The surface this nanobody covered was a face of β-strands and an adjoining loop, where hydrophobic side chains lay among histidines and positively charged residues. It belonged to a secretion system C-terminal sorting domain-containing protein from a Marinimicrobia bacterium, possibly a single domain of the full protein. All structures and binding effects here were model predictions, so experiments could show something different.

Target sequence: MALPSVFALHQNYPNPFNPVTTINYDLPKEADVVIRIHDIMGREIVELVNDNQLPGYKTVNWNGINANGLPVSAGMYFYSIHAGEFHSVRKMIFLK

Starting nanobody: EVQLVESGGGLVQAGGSLRLSCVASGITDDLKNTAWYRQPPGNERDWVATIFGEETFYADSVKGRFTVSRDNAKNTLYLQMNSLEPEDTATYYCWDIERFIWGQGTLVTVSS

Predicted complex (target, then binder):
């Protein structure tokens, strides 16, 4: 299977979502990856990924649960990736 | 080293306007994911506005009066504050959401 040629953060699917969405991202080379969810106020909701990852097409899910194991309100949220010098952000809509 | 510097604060009469700036140094990015907060004297920091990607969001208390904008060429975020009220008196901070970096703040005082 060919590896990705560029870093990418893709739109989550489904969107809007209830209760789970999938976030796909591409790593053309090994990187320290951090993926975080934020609310519209910029507060961190949860850190989904924080580890070193090998190249490939990657996936992580989010189920609307914050870092304390509690459900969040319906609304708009942002997810961001940092992978080496690559960084990107997208929005998603959580329905109840 | 990444640093955020706010400027444009000062004393203004009620009904007046000010424009705050937030300039990033050490970053080649364009401040895509930044928020404005304010801290009234003796109180906790309150959220004012967020720019996230291409979208903007505002606290109810400032909607219609404040506008956030970005100048990518200058790596600068602006907060245009119109129709200022004494309740807007606060130190205003910009905050880089992804890097968790606060600026030093700029004081806005609105007199009656």
């Amino acid at each position: 299977m060919a590896l990705p040629s560029v870093f990418a953060l893709h739109q989550n699917y489904p969107n809007p979502f209830n209760p789970v969405t999938t976030i796909n991202y591409d790593l053309p080379k090994e990187a320290d990856v951090v993926i975080r969810i934020h609310d519209i106020m910029g507060r961190e909701i949860v850190e989904l990924v924080n580890d070193n990852q090998l190249p490939g097409y990657k996936t992580v899910n989010w189920n609307g649960i914050n870092a304390n194991g509690l459900p969040v309100s319906a609304g708009m949220y942002f997810y961001s990736i940092h992978a080496g010098e690559f960084h990107s952000v997208r929005k998603m809509i959580f329905l109840k | 080293e990444v640093q955020l510097v706010e400027s444009g604060g000062g004393l203004v009469q009620a009904g007046g306007s000010l424009r705050l700036s937030c300039v990033a140094s050490g970053i080649t990015d364009d401040l895509k994911n930044t928020a404005w907060y304010r801290q009234p004297p003796g109180n906790e920091r309150d959220w004012v506005a967020t720019i996230f990607g291409e979208e903007t969001f505002y606290a109810d208390s400032v909607k219609g009066r404040f506008t956030v904008s970005r100048d990518n060429a200058k790596n600068t975020l602006y907060l245009q504050m119109n129709s200022l009220e004494p309740e807007d008196t606060a130190t205003y901070y910009c905050w880089d959401i992804e890097r968790f970096i606060w600026g030093q703040g700029t004081l806005v005082t609105v007199s009656s």

Numbering ran sequentially along each chain, with no antibody scheme. Each step made one or more swaps in the best binder so far, which I call the reference, and was compared with it.

The first step combined p.Asp29Ala and p.Trp95Gln. Of the two designs, the reference and this variant, the better predicted binder was the reference. Asp29 in CDR1 had hydrogen-bonded to the target's His87, and Trp95 in CDR3 had rested against its loop at Gly42. With both replaced, the binder could not be placed reliably, and the loss could not be assigned to either swap.

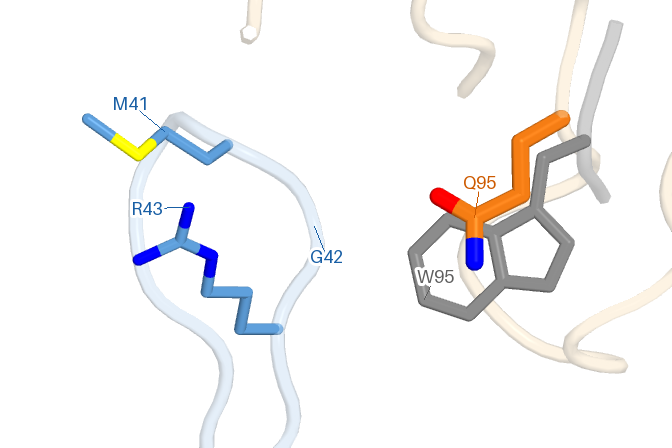
The p.Trp95Gln swap near target Met41, Gly42 and Arg43, with the old side chain gray, the new one orange and target residues blue. Each close-up shows one of several predicted models, with close polar atoms joined by dashes; the text follows the consensus of the predictions, so the two can differ.

What p.Phe52Tyr in CDR2 did to predicted binding was weaken it. The phenylalanine had lain against the target's Phe78 and Val89. Tyrosine added only a hydroxyl, which may have been costly to bury on that greasy patch, but the variant gave no trustworthy pose to check.

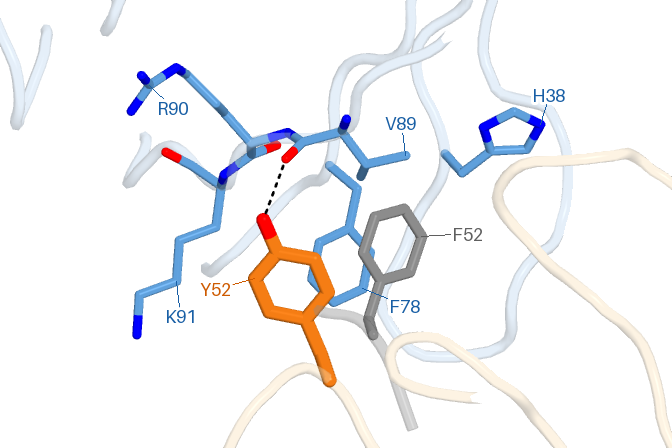
The p.Phe52Tyr swap with target His38, Phe78, Val89, Arg90 and Lys91.

The p.Glu55Gln variant, also altered in CDR2, was expected to bind more weakly than the reference. Glu55 had lain along the target's Lys91 and formed a salt bridge with it. Glutamine removed the charge without adding packing surface, a possible explanation, although its binding mode remained uncertain.

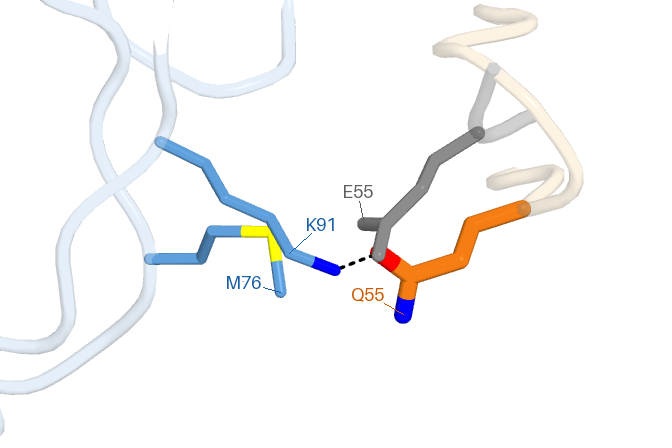
The p.Glu55Gln swap with target Met76 and Lys91.

When the binder underwent p.Phe100Gln in CDR3, its complex was predicted to form about as readily. The ring had leaned on the target's Arg36, whereas glutamine hydrogen-bonded to Arg36 and His38 and nestled against the latter. Polar contacts apparently made up for the lost ring, no more. The starting design remained the reference.

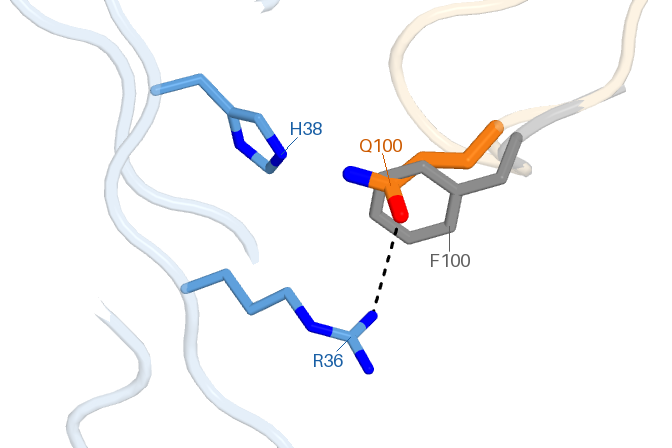
The p.Phe100Gln swap with target Arg36 and His38, the old binder overlaid on the new pose.

In the p.Asn33Pro variant, the modelled interaction was greatly strengthened. Asn33 in CDR1 had only grazed the target's Val89, while proline settled against both Val89 and Phe78. A compact nonpolar ring probably suited this patch better than an amide, and it may also have stiffened the loop. The binder's Glu55 gained packing with target Met76, and its Glu98 with target His87. This became the reference.

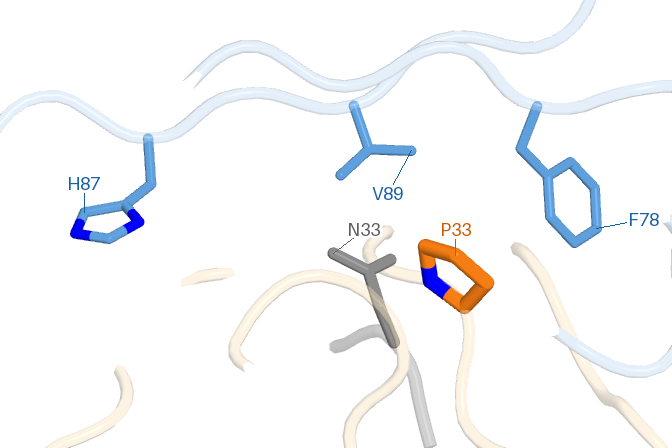
The p.Asn33Pro swap with target Phe78, His87 and Val89.

Next came p.Phe52Met, and between reference and variant, the predictions favored the reference. Phe52 by then spanned the target's Phe78, Val89, Arg90 and Lys91. Methionine kept that footprint except for Val89, and the binder's Ile97 picked up Phe78. Being hydrophobic was apparently not enough here, perhaps because a flexible chain fitted less snugly than a flat ring.

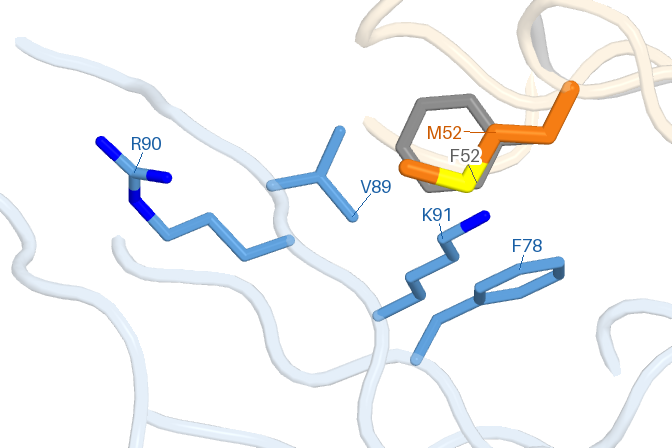
The p.Phe52Met swap with target Phe78, Val89, Arg90 and Lys91.

The joint effect of p.Phe57Val and p.Glu98Asp was to weaken computed binding. Phe57 in CDR2 had covered the target's Ile40 and Met76, but valine scarcely reached Ile40. Glu98 in CDR3 had stretched along target His87, Ser88 and Val89, bonding to the Ser88 backbone and, through its own backbone, to His82. The shorter aspartate hydrogen-bonded to Ser80, His82 and His87 and gave up Ser88 and Val89. Either shortening could have been responsible.

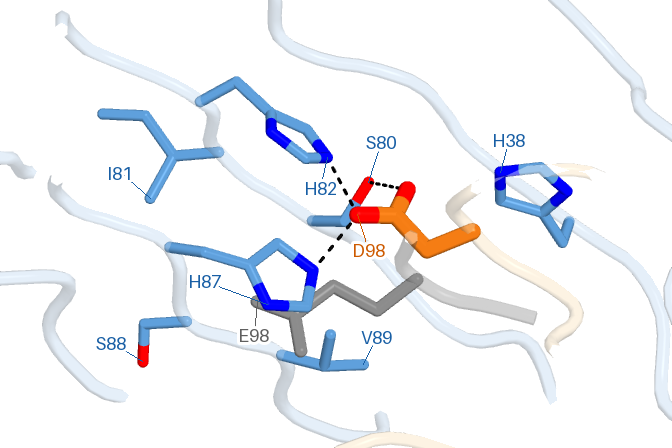
The p.Glu98Asp swap with target His38, Ser80, Ile81, His82, His87, Ser88 and Val89.

A variant carrying p.Thr50Gly and p.Glu98Tyr was predicted to bind far more weakly than the reference. Thr50 in CDR2 had hydrogen-bonded to the backbone of target Ile40 and sat against Ile40 and Phe78. Glycine removed that side chain, while tyrosine put a bulky ring where Glu98 had followed the target's strand. No dependable pose emerged, and the two effects could not be separated.

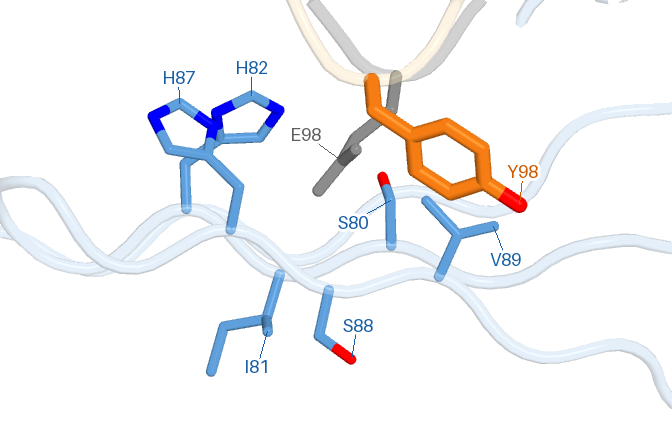
The p.Glu98Tyr swap with target Ser80, Ile81, His82, His87, Ser88 and Val89, the variant overlaid on the earlier design's pose.

With p.Arg99Tyr in CDR3, the complex was expected to form more readily. Arginine had merely brushed the target's His87, whereas tyrosine packed against it, and the binder's Ile97 gained contact with target Phe78. An aromatic ring was plausibly a better partner for histidine than a mobile, positively charged chain. The swap was carried forward.

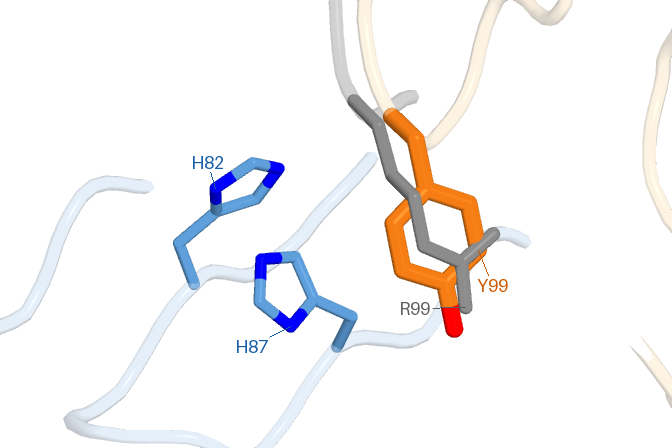
The p.Arg99Tyr swap with target His82 and His87.

In the p.Glu55Tyr variant, the predicted interaction was roughly preserved. Both residues lay against the target's Met76 and Lys91, and this reference showed no salt bridge there to lose. The binder's Phe100 gained target His82, while its Trp47, Phe52 and Trp95 let go of Ile40, Val89 and Gly42 respectively. Charge was evidently not indispensable, perhaps because a broad ring could stand in. Glu55 stayed.

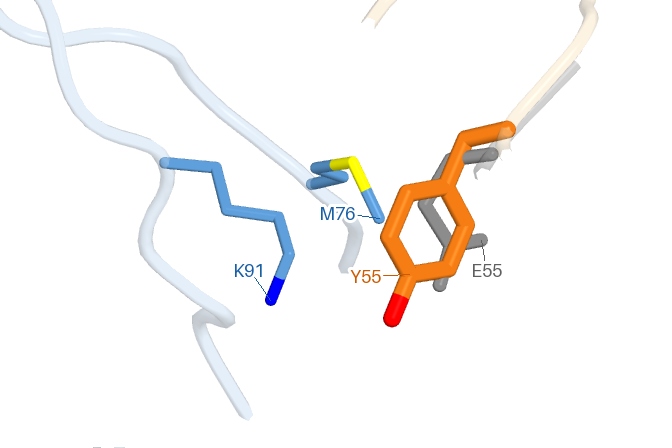
The p.Glu55Tyr swap with target Met76 and Lys91.

The following step was p.Trp95Met, and neither it nor the reference was the clearly better predicted binder. Tryptophan had rested on the target's Gly42, while methionine made only glancing contact with Met41 and Gly42. The binder's Glu98 and Tyr99 found new contacts around target His82 and His87, which may have compensated, though Glu98 lost its backbone bond to His82. Trp95 was retained.

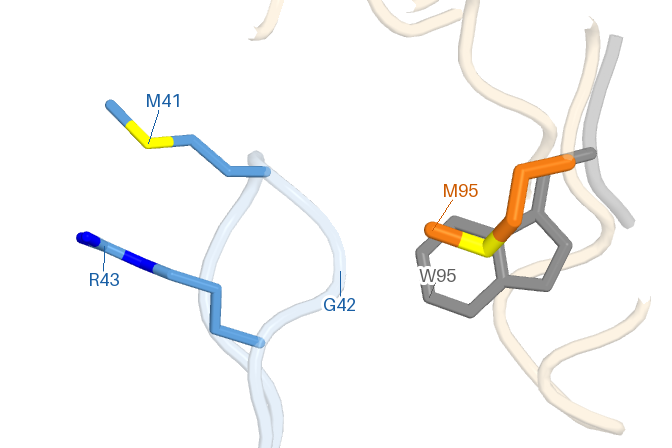
The p.Trp95Met swap with target Met41, Gly42 and Arg43.

What p.Lys32Leu in CDR1 did to modelled binding was weaken it. Lysine had only skimmed the target's Val89, and leucine made no lasting contact. The binder's Glu55 even regained its salt bridge to target Lys91, so the contacts did not explain this result.

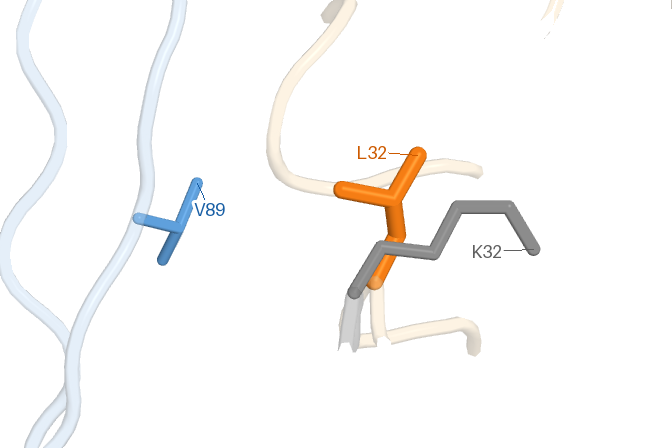
The p.Lys32Leu swap with target Val89.

The p.Phe57Leu variant was predicted to show far weaker binding than the reference. Leucine still touched the target's Ile40 but no longer reached Met76. New packing between the binder's framework Tyr37 and target Met41, and a salt bridge from Glu55 to target Lys91, did not offset the change. Valine had also missed Met76, suggesting that this position needed enough breadth to bridge both hydrophobic residues.

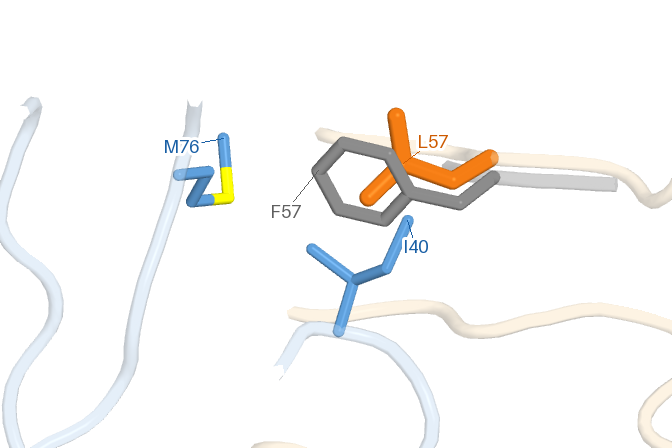
The p.Phe57Leu swap with target Ile40 and Met76.

After p.Phe100Trp, the complex was predicted to form more readily. Phenylalanine in this reference had rested only on the target's His38. Tryptophan spread over Val34, Arg36, His38, Ser80 and His82 and hydrogen-bonded to Ser80, so it probably combined the advantages of a ring and a polar group. The binder's Glu55 paired with target Lys91 and its Trp95 bonded to the Gly42 backbone, although Trp47 lost target Ile40 and Phe52 lost Val89 and Arg90. This became the reference.

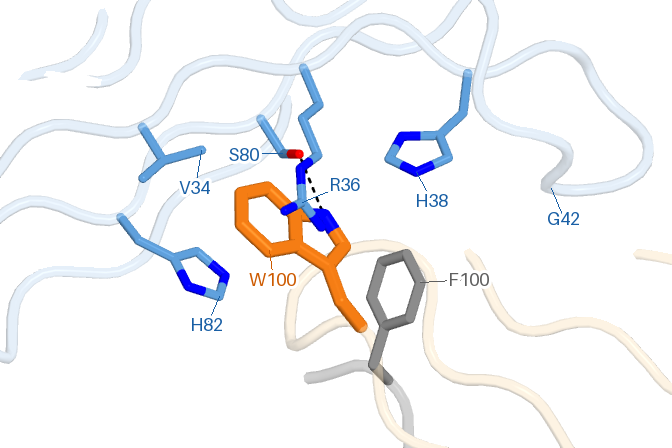
The p.Phe100Trp swap with target Val34, Arg36, His38, Gly42, Ser80 and His82.

In the variant with p.Lys32Arg and p.Phe57Trp, the computed interaction was strengthened. Arginine, like lysine, just grazed the target's Val89. Trp57 kept target Ile40 and Met76 and extended to Phe78, while the binder's framework Trp47 returned to Ile40. The larger ring fitted the earlier hint about breadth, but neither swap was tested alone, so the credit stayed shared. Both were carried forward.

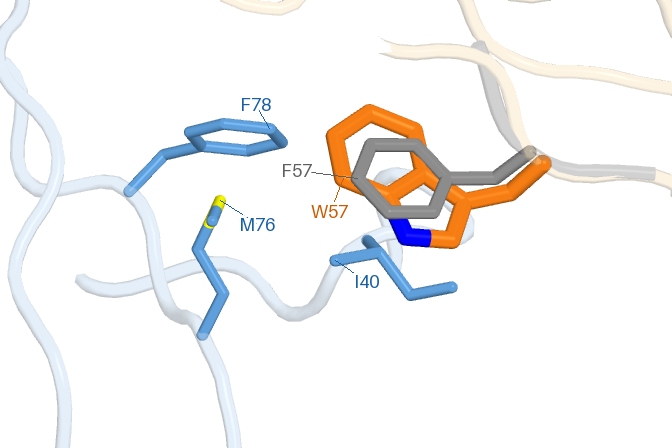
The p.Phe57Trp swap with target Ile40, Met76 and Phe78.

Then p.Pro33Tyr and p.Phe52Glu went in together, and of the two designs the reference was by far the better predicted binder. Tyr33 kept proline's partners, target Phe78 and Val89, and bonded to the Val89 backbone. Glu52 stayed against target Phe78 and Lys91 and added a salt bridge to the lysine. However, the binder's Trp47 lost target Ile40, and its Glu98 lost its His87 packing and Ser88 bond. Crowding at position 33, a charge beside Phe78, or both may have outweighed the new bonds.

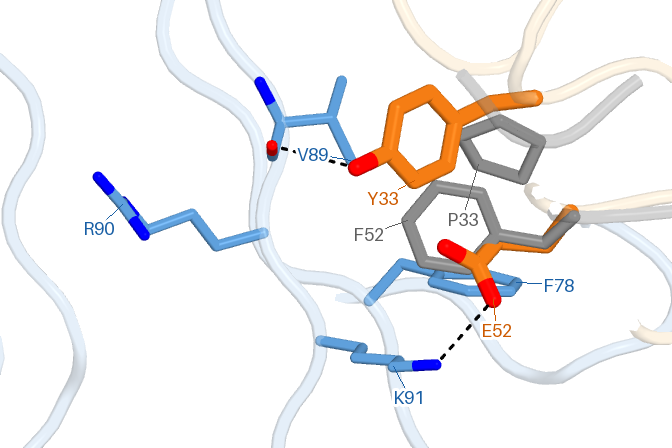
The p.Pro33Tyr and p.Phe52Glu swaps with target Phe78, Val89, Arg90 and Lys91.

The effect of p.Ile97Leu in CDR3 was to weaken predicted binding. Both isomers sat against the target's His38, Gly42 and Phe78, so the direct contacts gave no explanation. The binder's Phe52 regained target Val89 and Arg90, while Trp47 lost Ile40 and Glu98 lost its bond to Ser88. Moving the side chain's branch point may have shifted how the binder was seated.

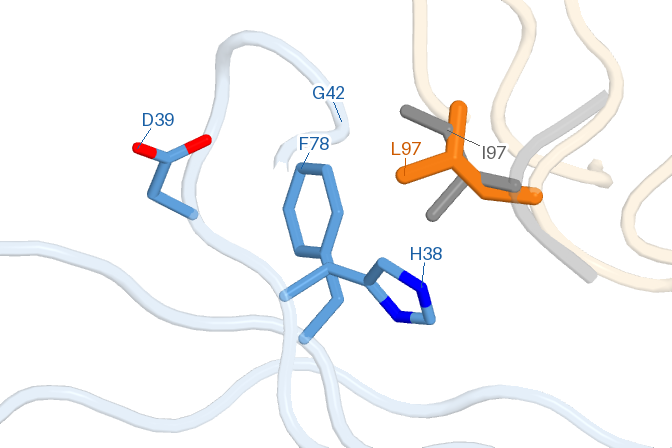
The p.Ile97Leu swap with target His38, Asp39, Gly42 and Phe78.

The variant combining p.Phe52Gln and p.Trp100Gln was expected to bind much more weakly than the reference. Gln52 still touched the target's Phe78 and hydrogen-bonded to Lys91, while Gln100 packed against and bonded to His38 alone. The binder's Thr50 gained target Phe78, but its Trp95 lost hold of Gly42. Small amides probably could not replace the surface of two aromatic rings, though each swap's share was unknown.

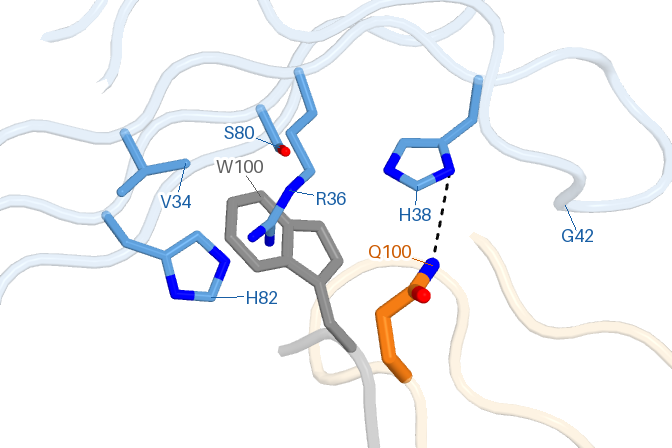
The p.Trp100Gln swap with target Val34, Arg36, His38, Gly42, Ser80 and His82.

The best design overall carried p.Lys32Arg, p.Asn33Pro, p.Phe57Trp, p.Arg99Tyr and p.Phe100Trp. It had a confidently modelled interface and was predicted to bind far better than the starting nanobody.

Final sequence: EVQLVESGGGLVQAGGSLRLSCVASGITDDLRPTAWYRQPPGNERDWVATIFGEETWYADSVKGRFTVSRDNAKNTLYLQMNSLEPEDTATYYCWDIEYWIWGQGTLVTVSS

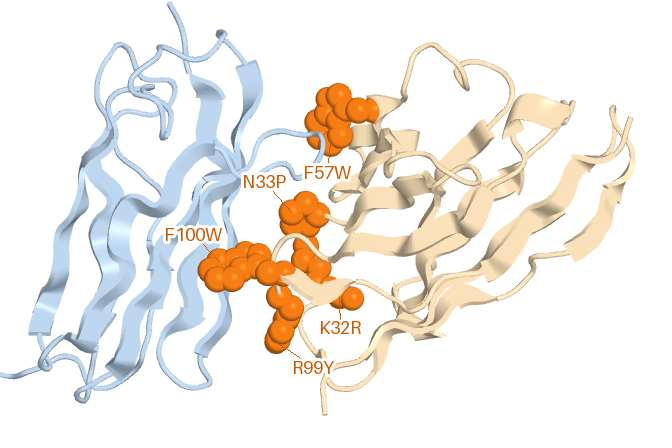
The whole final complex, with the target pale blue, the binder pale orange and side chains that differ from the start shown as orange spheres.

What the predictions favored on this target was broad, well-fitted packing. Its hydrophobic patch of Ile40, Met76, Phe78 and Val89 was best served by a compact proline at binder position 33, a plain phenylalanine at 52, a large aromatic at 57 and isoleucine at 97. Its histidine-rich region favored tryptophan at binder position 100 and tyrosine at 99. The binder's Glu98 ran along the neighboring target strand, though it was only ever replaced alongside other swaps. The binder's Tyr37, Thr50 and Trp95 hydrogen-bonded to the backbone of the target's loop, with Trp47 packed beside them. There was some latitude at binder position 55, which accepted glutamate or tyrosine, and at 95, which tolerated methionine.

The predictions argued against smaller aliphatic residues at binder position 57, any tested replacement of Phe52, glutamine at 55, and leucine at 32 or 97. They also gave little reason to trade packing for extra hydrogen bonds or salt bridges, since variants that did so at best broke even.